A protein surface that mixes exposed hydrocarbon with acidic and basic side chains poses a double problem: a binder has to cover the greasy parts without stranding the charges away from water. The strands and loops of this site offered such a mixture. They belong to a Methylobacterium protein annotated as the catalytic domain of components of various dehydrogenase complexes, and the sequence may represent only one domain.

Target sequence: MSASLPVALPDIGDFKDVPVVEILVKPGDRIAVDDLLISIESDKATMEVPSPVAGIVSEILVAPGTRVSQGTPILMVDTSGEAGAPAPAASSPAPQPPAPHAPRPRRGPGSPGSPGGR

The starting design was a helical minibinder of 94 residues: TNEKQKEETIKILEEIIEIIDKYLEENPEPSPEFFNKLKKILKKYNPDGLEKPLKRIFKKLQKFIKNPPPGDDLAEQLIFIRIKAKWLIKRLKK

In silico complex, binder last:
Amino acid sequence: MSASLPVALPDIGDFKDVPVVEILVKPGDRIAVDDLLISIESDKATMEVPSPVAGIVSEILVAPGTRVSQGTPILMVDTSGEAGAPAPAASSPAPQPPAPHAPRPRRGPGSPGSPGGR
Amino acid sequence: TNEKQKEETIKILEEIIEIIDKYLEENPEPSPEFFNKLKKILKKYNPDGLEKPLKRIFKKLQKFIKNPPPGDDLAEQLIFIRIKAKWLIKRLKK
């Protein structure tokens, strides 16, 4: 499990369920503190949401048109390499996709009591 | 040092928040006193020497002084600036 941190929409005062207008970053992008992540819109104003952390965008959890409120996660950021020494994406190759969904671990109907018989 | 720069930035942001809070609390109609206070703080600090997120806040405030929106719109946009200022203070205090 990598050290991905959810970035949630911060306190936006009395506004709730505001639509996202634009996503300003992509998965894989390196971001710094204060980089703008998304734009949200109210009836009377538009606001850009800055990043509270630095890191690599791991996943975008919202899309344009998605309605968000304080505490709604908007993206995942991998901060493990940014917080300390730059850890390369581990020695493992970055292009290795997640393994195909591994079979469920050892919860199969054959409890480990009878590997060949059942 | 960076700590000294952070403290100055926080002080500026707290002044901006105070001006906005007084406007929102006392009278949401634009007044000359409110805009004079904004002008004073914007002249006191050189925007070219400010951190990028504070510079963005300064630019928005300058736009309001030049072309203030109607009272309800101004209040909502000031609330957004106050929110951004609080976010920046929170990050700088980390």

All structures and outcomes here were computed, and no affinity was measured. Each round edited the best design so far and was judged against it. Residues belong to the binder unless assigned to the target.

Round 1 made K84L in helix 4. The starting design had no reliable pose, so the lysine had no assignable contacts. Predicted affinity improved, and the edit was kept. L84 lay against target M47 and P50, nonpolar neighbours that probably suited leucine better than a charged side chain.

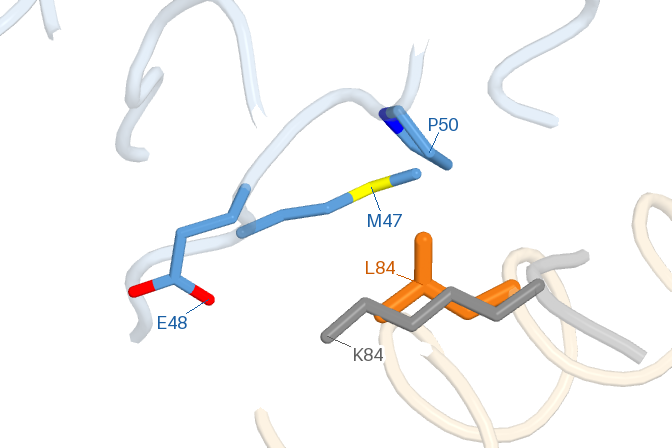
K84L beside target M47, E48 and P50, with the old side chain gray, the new one orange and target residues blue. Each close-up shows one of several predicted models, with close polar atoms joined by dashes; the text follows the consensus of the predictions, so the two can differ.

Round 2 combined R56N in helix 3 with I79K in helix 4. R56 had rested on target L36, and I79 on target F15. The variant was predicted to lower affinity and was dropped. It had no dependable pose. Shortening the arginine or placing a charge beside an aromatic ring could each have hurt.

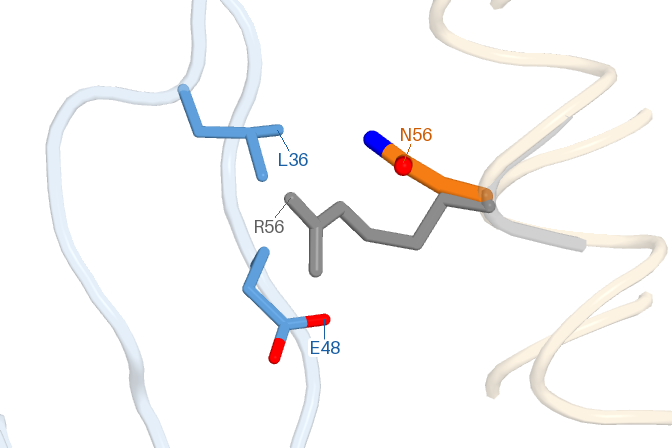
R56N, overlaid on the earlier pose, near target L36 and E48.

Round 3 made N2P, D73V and L88K. N2, in helix 1, had no lasting contact; in helix 4, D73 packed and formed a salt bridge with target K44, while L88 grazed target D34. The modelled grip tightened, and all three edits were kept. P2 stayed clear of the target, V73 retained only the packing, and K88 formed a salt bridge with target D34. That new pair may have helped, though the edits were not separated. Meanwhile, I83 left target F15 and R91 left target V33.

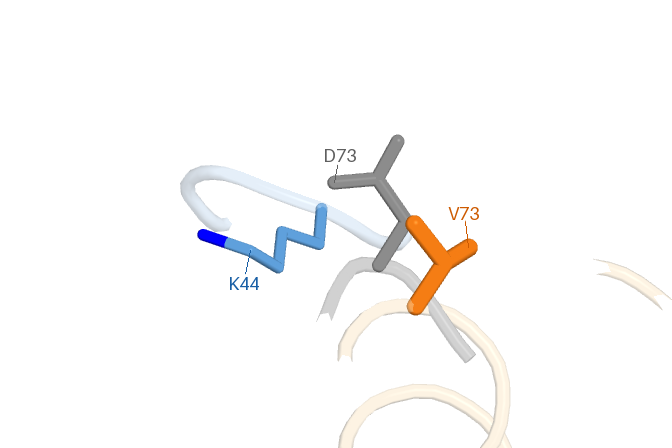
D73V beside target K44.

Round 4 made T1S at the amino terminus and K22D and E26K in helix 1, none of which had steadily touched the target. Predicted affinity rose, and the edits were carried forward. The new residues made no steady contacts either, leaving the gain unexplained.

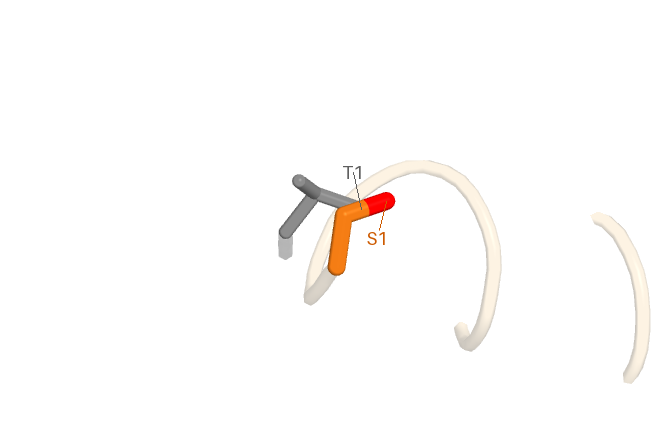
T1S, with no target residue close enough to draw.

Round 5 made P53K and R56K in helix 3 and D72L in helix 4. P53 had packed against target D34, and R56 had hydrogen-bonded to that residue's backbone while resting on target L36. D72 had packed and paired its charge with target K44. The variant was classed as sharply lowering predicted affinity and was discarded. No trustworthy pose remained, and with several contacts disturbed together, no single edit could be blamed.

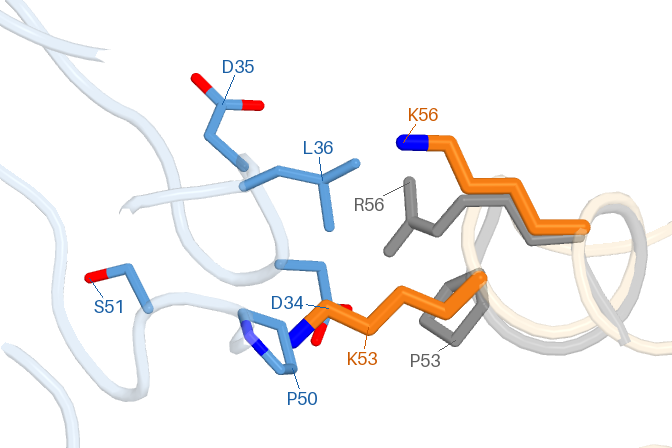
R56K and P53K, overlaid on the earlier pose, near target D34, D35, L36 and P50.

Round 6 made E51Q in a loop, where the glutamate sat near the like charge of target D34. The computed grip loosened, so E51 stayed. Q51 had no steady contact. Removing a repulsion would ordinarily be expected to help, and the contacts did not explain the loss.

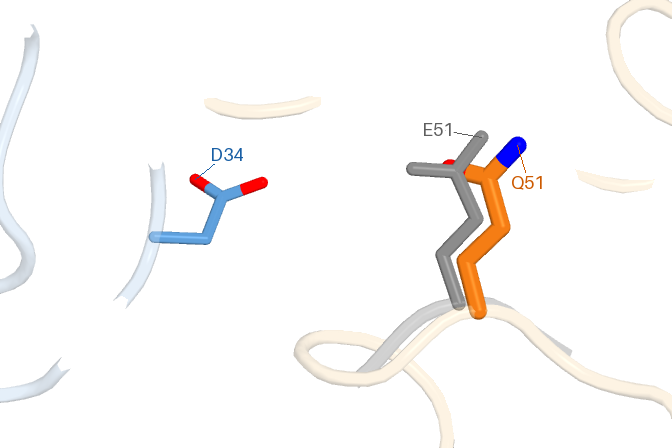
E51Q near target D34.

Round 7 made I79L, where isoleucine had leaned on target F15. Predicted affinity was about the same, and the edit was not adopted. Leucine met the same ring, suggesting that either shape of this medium-sized hydrocarbon would serve.

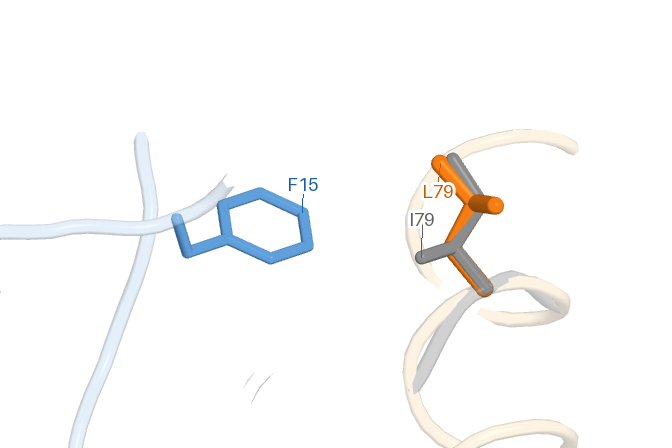
I79L beside target F15.

Round 8 combined E51N with F80I and R91Y in helix 4. E51 lay near target D34, F80 covered target F15, S42, A45, T46 and M47, and R91 had a salt bridge to target D34 and packed against target P52. The variant was predicted to be affinity-lowering and was set aside. N51 made no steady contact, I80 no longer reached target S42 or T46, and Y91 lay on target V33 and P52 without the salt bridge. Reduced coverage and lost charge pairing were both plausible causes.

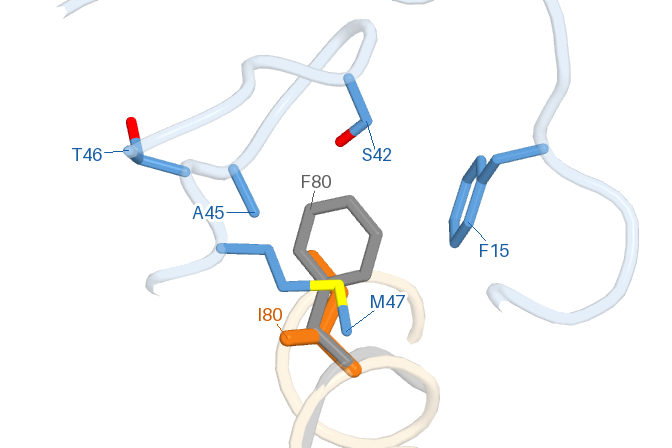
F80I among target F15, S42, A45, T46 and M47.

Round 9 made K88L alone, reversing an earlier edit at the lysine paired with target D34. The modelled grip slackened, so K88 stayed. Leucine found no steady contact, supporting the inference that a positive charge suited this acidic loop.

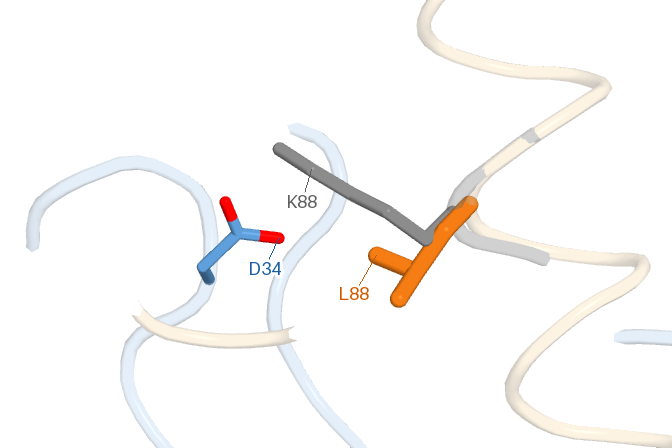
K88L near target D34.

Round 10 made R56G, at the arginine that touched target L36 and the backbone of target D34. Predicted affinity diminished, and the edit was rejected. Glycine held neither contact. V73 also lost target K44, and W87 lost its packing and backbone hydrogen bond with target D11. The arginine may therefore have steadied the whole pose, although glycine can also destabilize a helix.

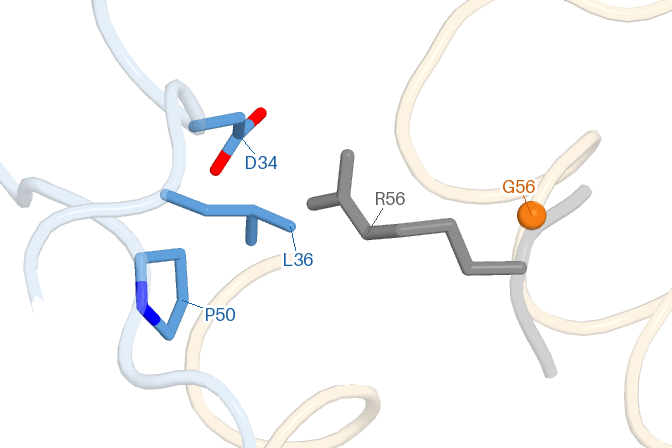
R56G near target D34, L36 and P50.

Round 11 made K94Q at the carboxyl terminus, where lysine had no lasting target contact. The variant was predicted to enhance affinity and was kept. Glutamine had no lasting contact either, so the interface offered no explanation.

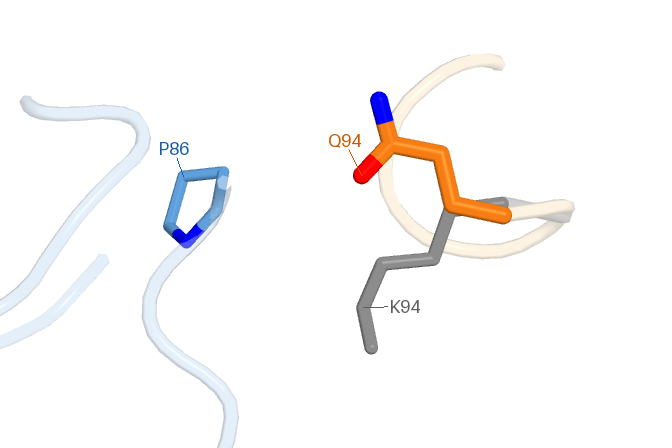
K94Q near target P86.

Round 12 paired K44G, in the binder's helix 2, with R56N. The binder's K44 had no steady contact, whereas R56 engaged target D34 and L36. The computed grip loosened greatly, and both edits were dropped. G44 remained out of contact, and N56 only brushed target L36, without the hydrogen bond. Asparagine was probably too short, though a glycine in helix 2 may have added to the loss.

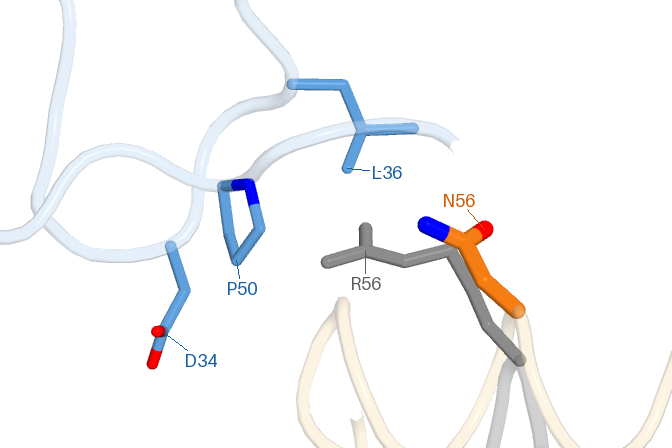
R56N near target D34, L36 and P50.

Round 13 made F80Y, at the ring covering target F15, S42, A45, T46 and M47. Predicted affinity fell steeply, so F80 stayed. Tyrosine exchanged the packing against target S42 for a hydrogen bond to its backbone and kept the other contacts. Crowding, or the cost of taking a hydroxyl out of water, probably outweighed the new bond.

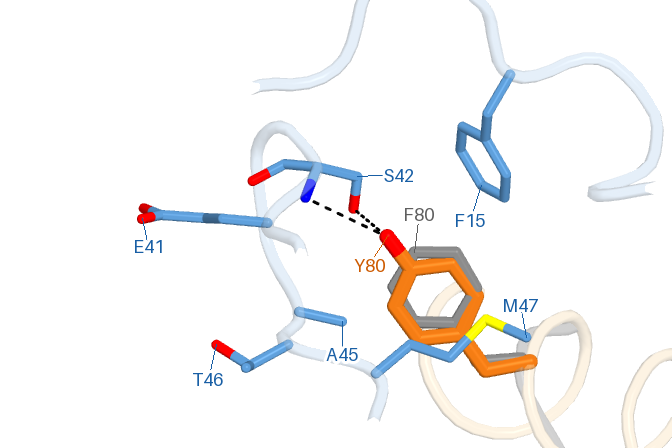
F80Y among target F15, S42, A45, T46 and M47.

Round 14 made E76Q, I79V and R91H in helix 4. E76 had packed against target F15, K44 and A45, with hydrogen bonds to target S42 and the backbone of target K44. I79 touched target F15, and R91 engaged target D34 and P52. The variant was predicted to reduce affinity and was not kept. Q76 retained the packing but neither hydrogen bond, V79 lost its contact, and H91 merely skimmed target V33 and P52. W87 also stopped packing against target D11. Any of these losses could have contributed.

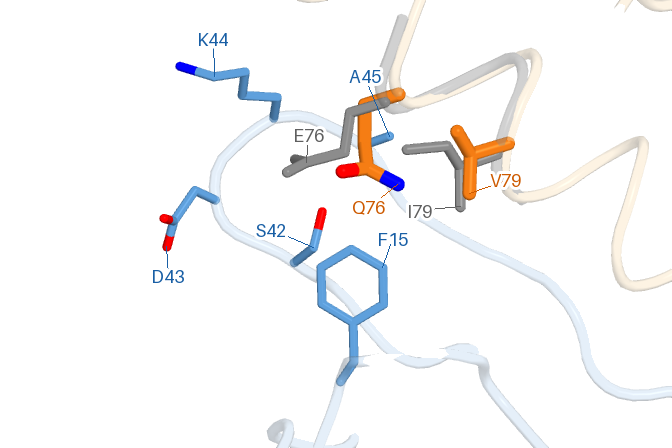
E76Q and I79V near target F15, S42, K44 and A45.

Round 15 made L54V in helix 3 and K93R in helix 4, both without steady target contacts. The modelled grip tightened, and both edits were carried forward. Neither new residue gained a contact, so the cause remained unclear.

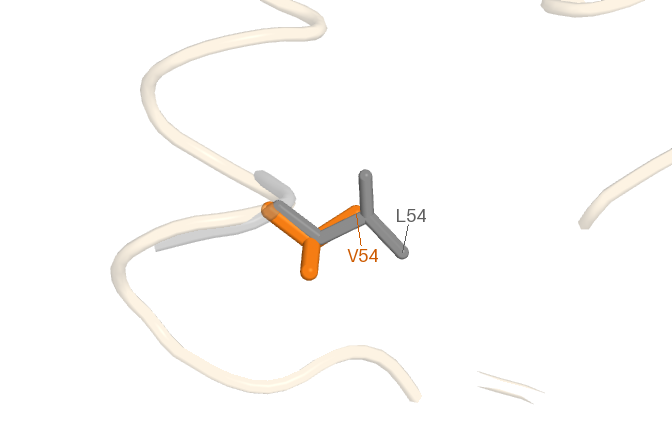
L54V, with no target residue close enough to draw.

Round 16 made D72E, F80N and L84I. D72 had paired with target K44, F80 covered the patch around target F15 and M47, and L84 touched target M47 and P50. Predicted affinity dropped sharply, and the variant was discarded. E72 preserved the salt bridge. N80 hydrogen-bonded to target S42 and the backbone of target T46 but packed only against target M47, while I84 lost target P50. I79 left target F15, and E76 gained a backbone hydrogen bond to target A45 but pressed against the like charge of target D43. The new polar bonds apparently could not replace the lost nonpolar cover.

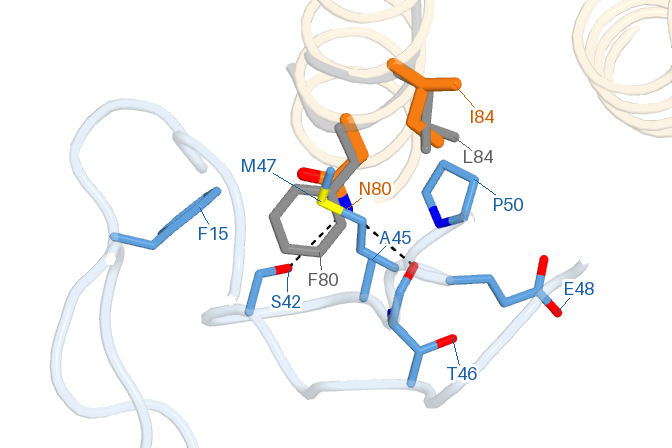
F80N and L84I near target F15, S42, T46, M47 and P50.

Round 17 made Y23F in helix 1, P53G in helix 3 and Q77N in helix 4. Y23 had no steady contact, P53 rested on target D34, and Q77 on target A45. The variant was predicted to weaken binding and was dropped. F23 stayed clear, N77 still met target A45, G53 scarcely reached target D34, and D72 lost its salt bridge to target K44. Greater flexibility without the proline was one possible cause.

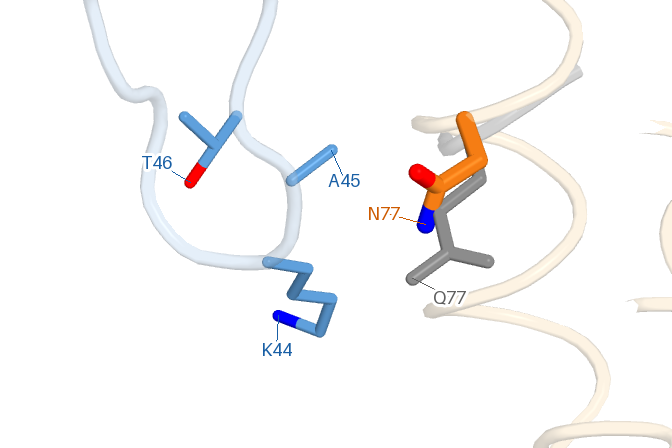
Q77N near target K44, A45 and T46.

The best design overall came from round 15 and carried T1S, N2P, K22D, E26K, L54V, D73V, K84L, L88K, K93R and K94Q. It had a confidently modelled interface and was predicted to bind far better than the start.

Final sequence: SPEKQKEETIKILEEIIEIIDDYLEKNPEPSPEFFNKLKKILKKYNPDGLEKPVKRIFKKLQKFIKNPPPGDVLAEQLIFIRILAKWKIKRLRQ

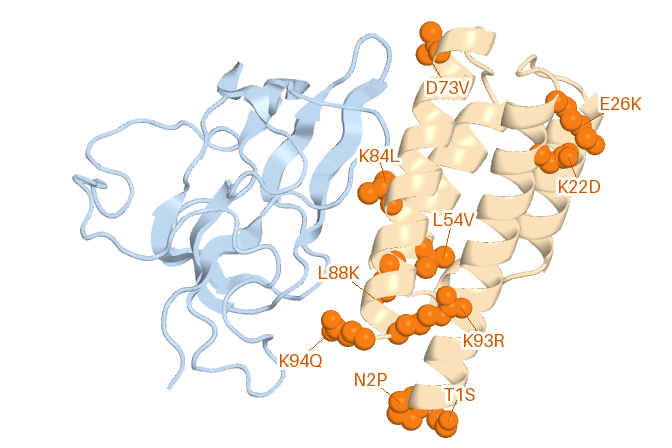
The final complex, with the target pale blue, the binder pale orange and side chains that differ from the start as orange spheres.

For this target, the predictions favored a nonpolar face on helix 4: phenylalanine at 80 over target F15 and M47, leucine at 84 against target M47 and P50, and isoleucine or leucine at 79. I83 and W87 extended that face toward target I12, though neither was edited.

Around this core, they favored lysine at 88 for target D34 and arginine at 56 for that residue's backbone and target L36. The final model also paired D72 with target K44 and K60 with target E48, hydrogen-bonded E76 to target S42 and K44, and packed P53 against target D34, but these positions were never tested alone. The predictions argued against adding a hydroxyl at 80, shortening residue 56 or removing the charge at 88 or 51, even though E51 sat beside another acid.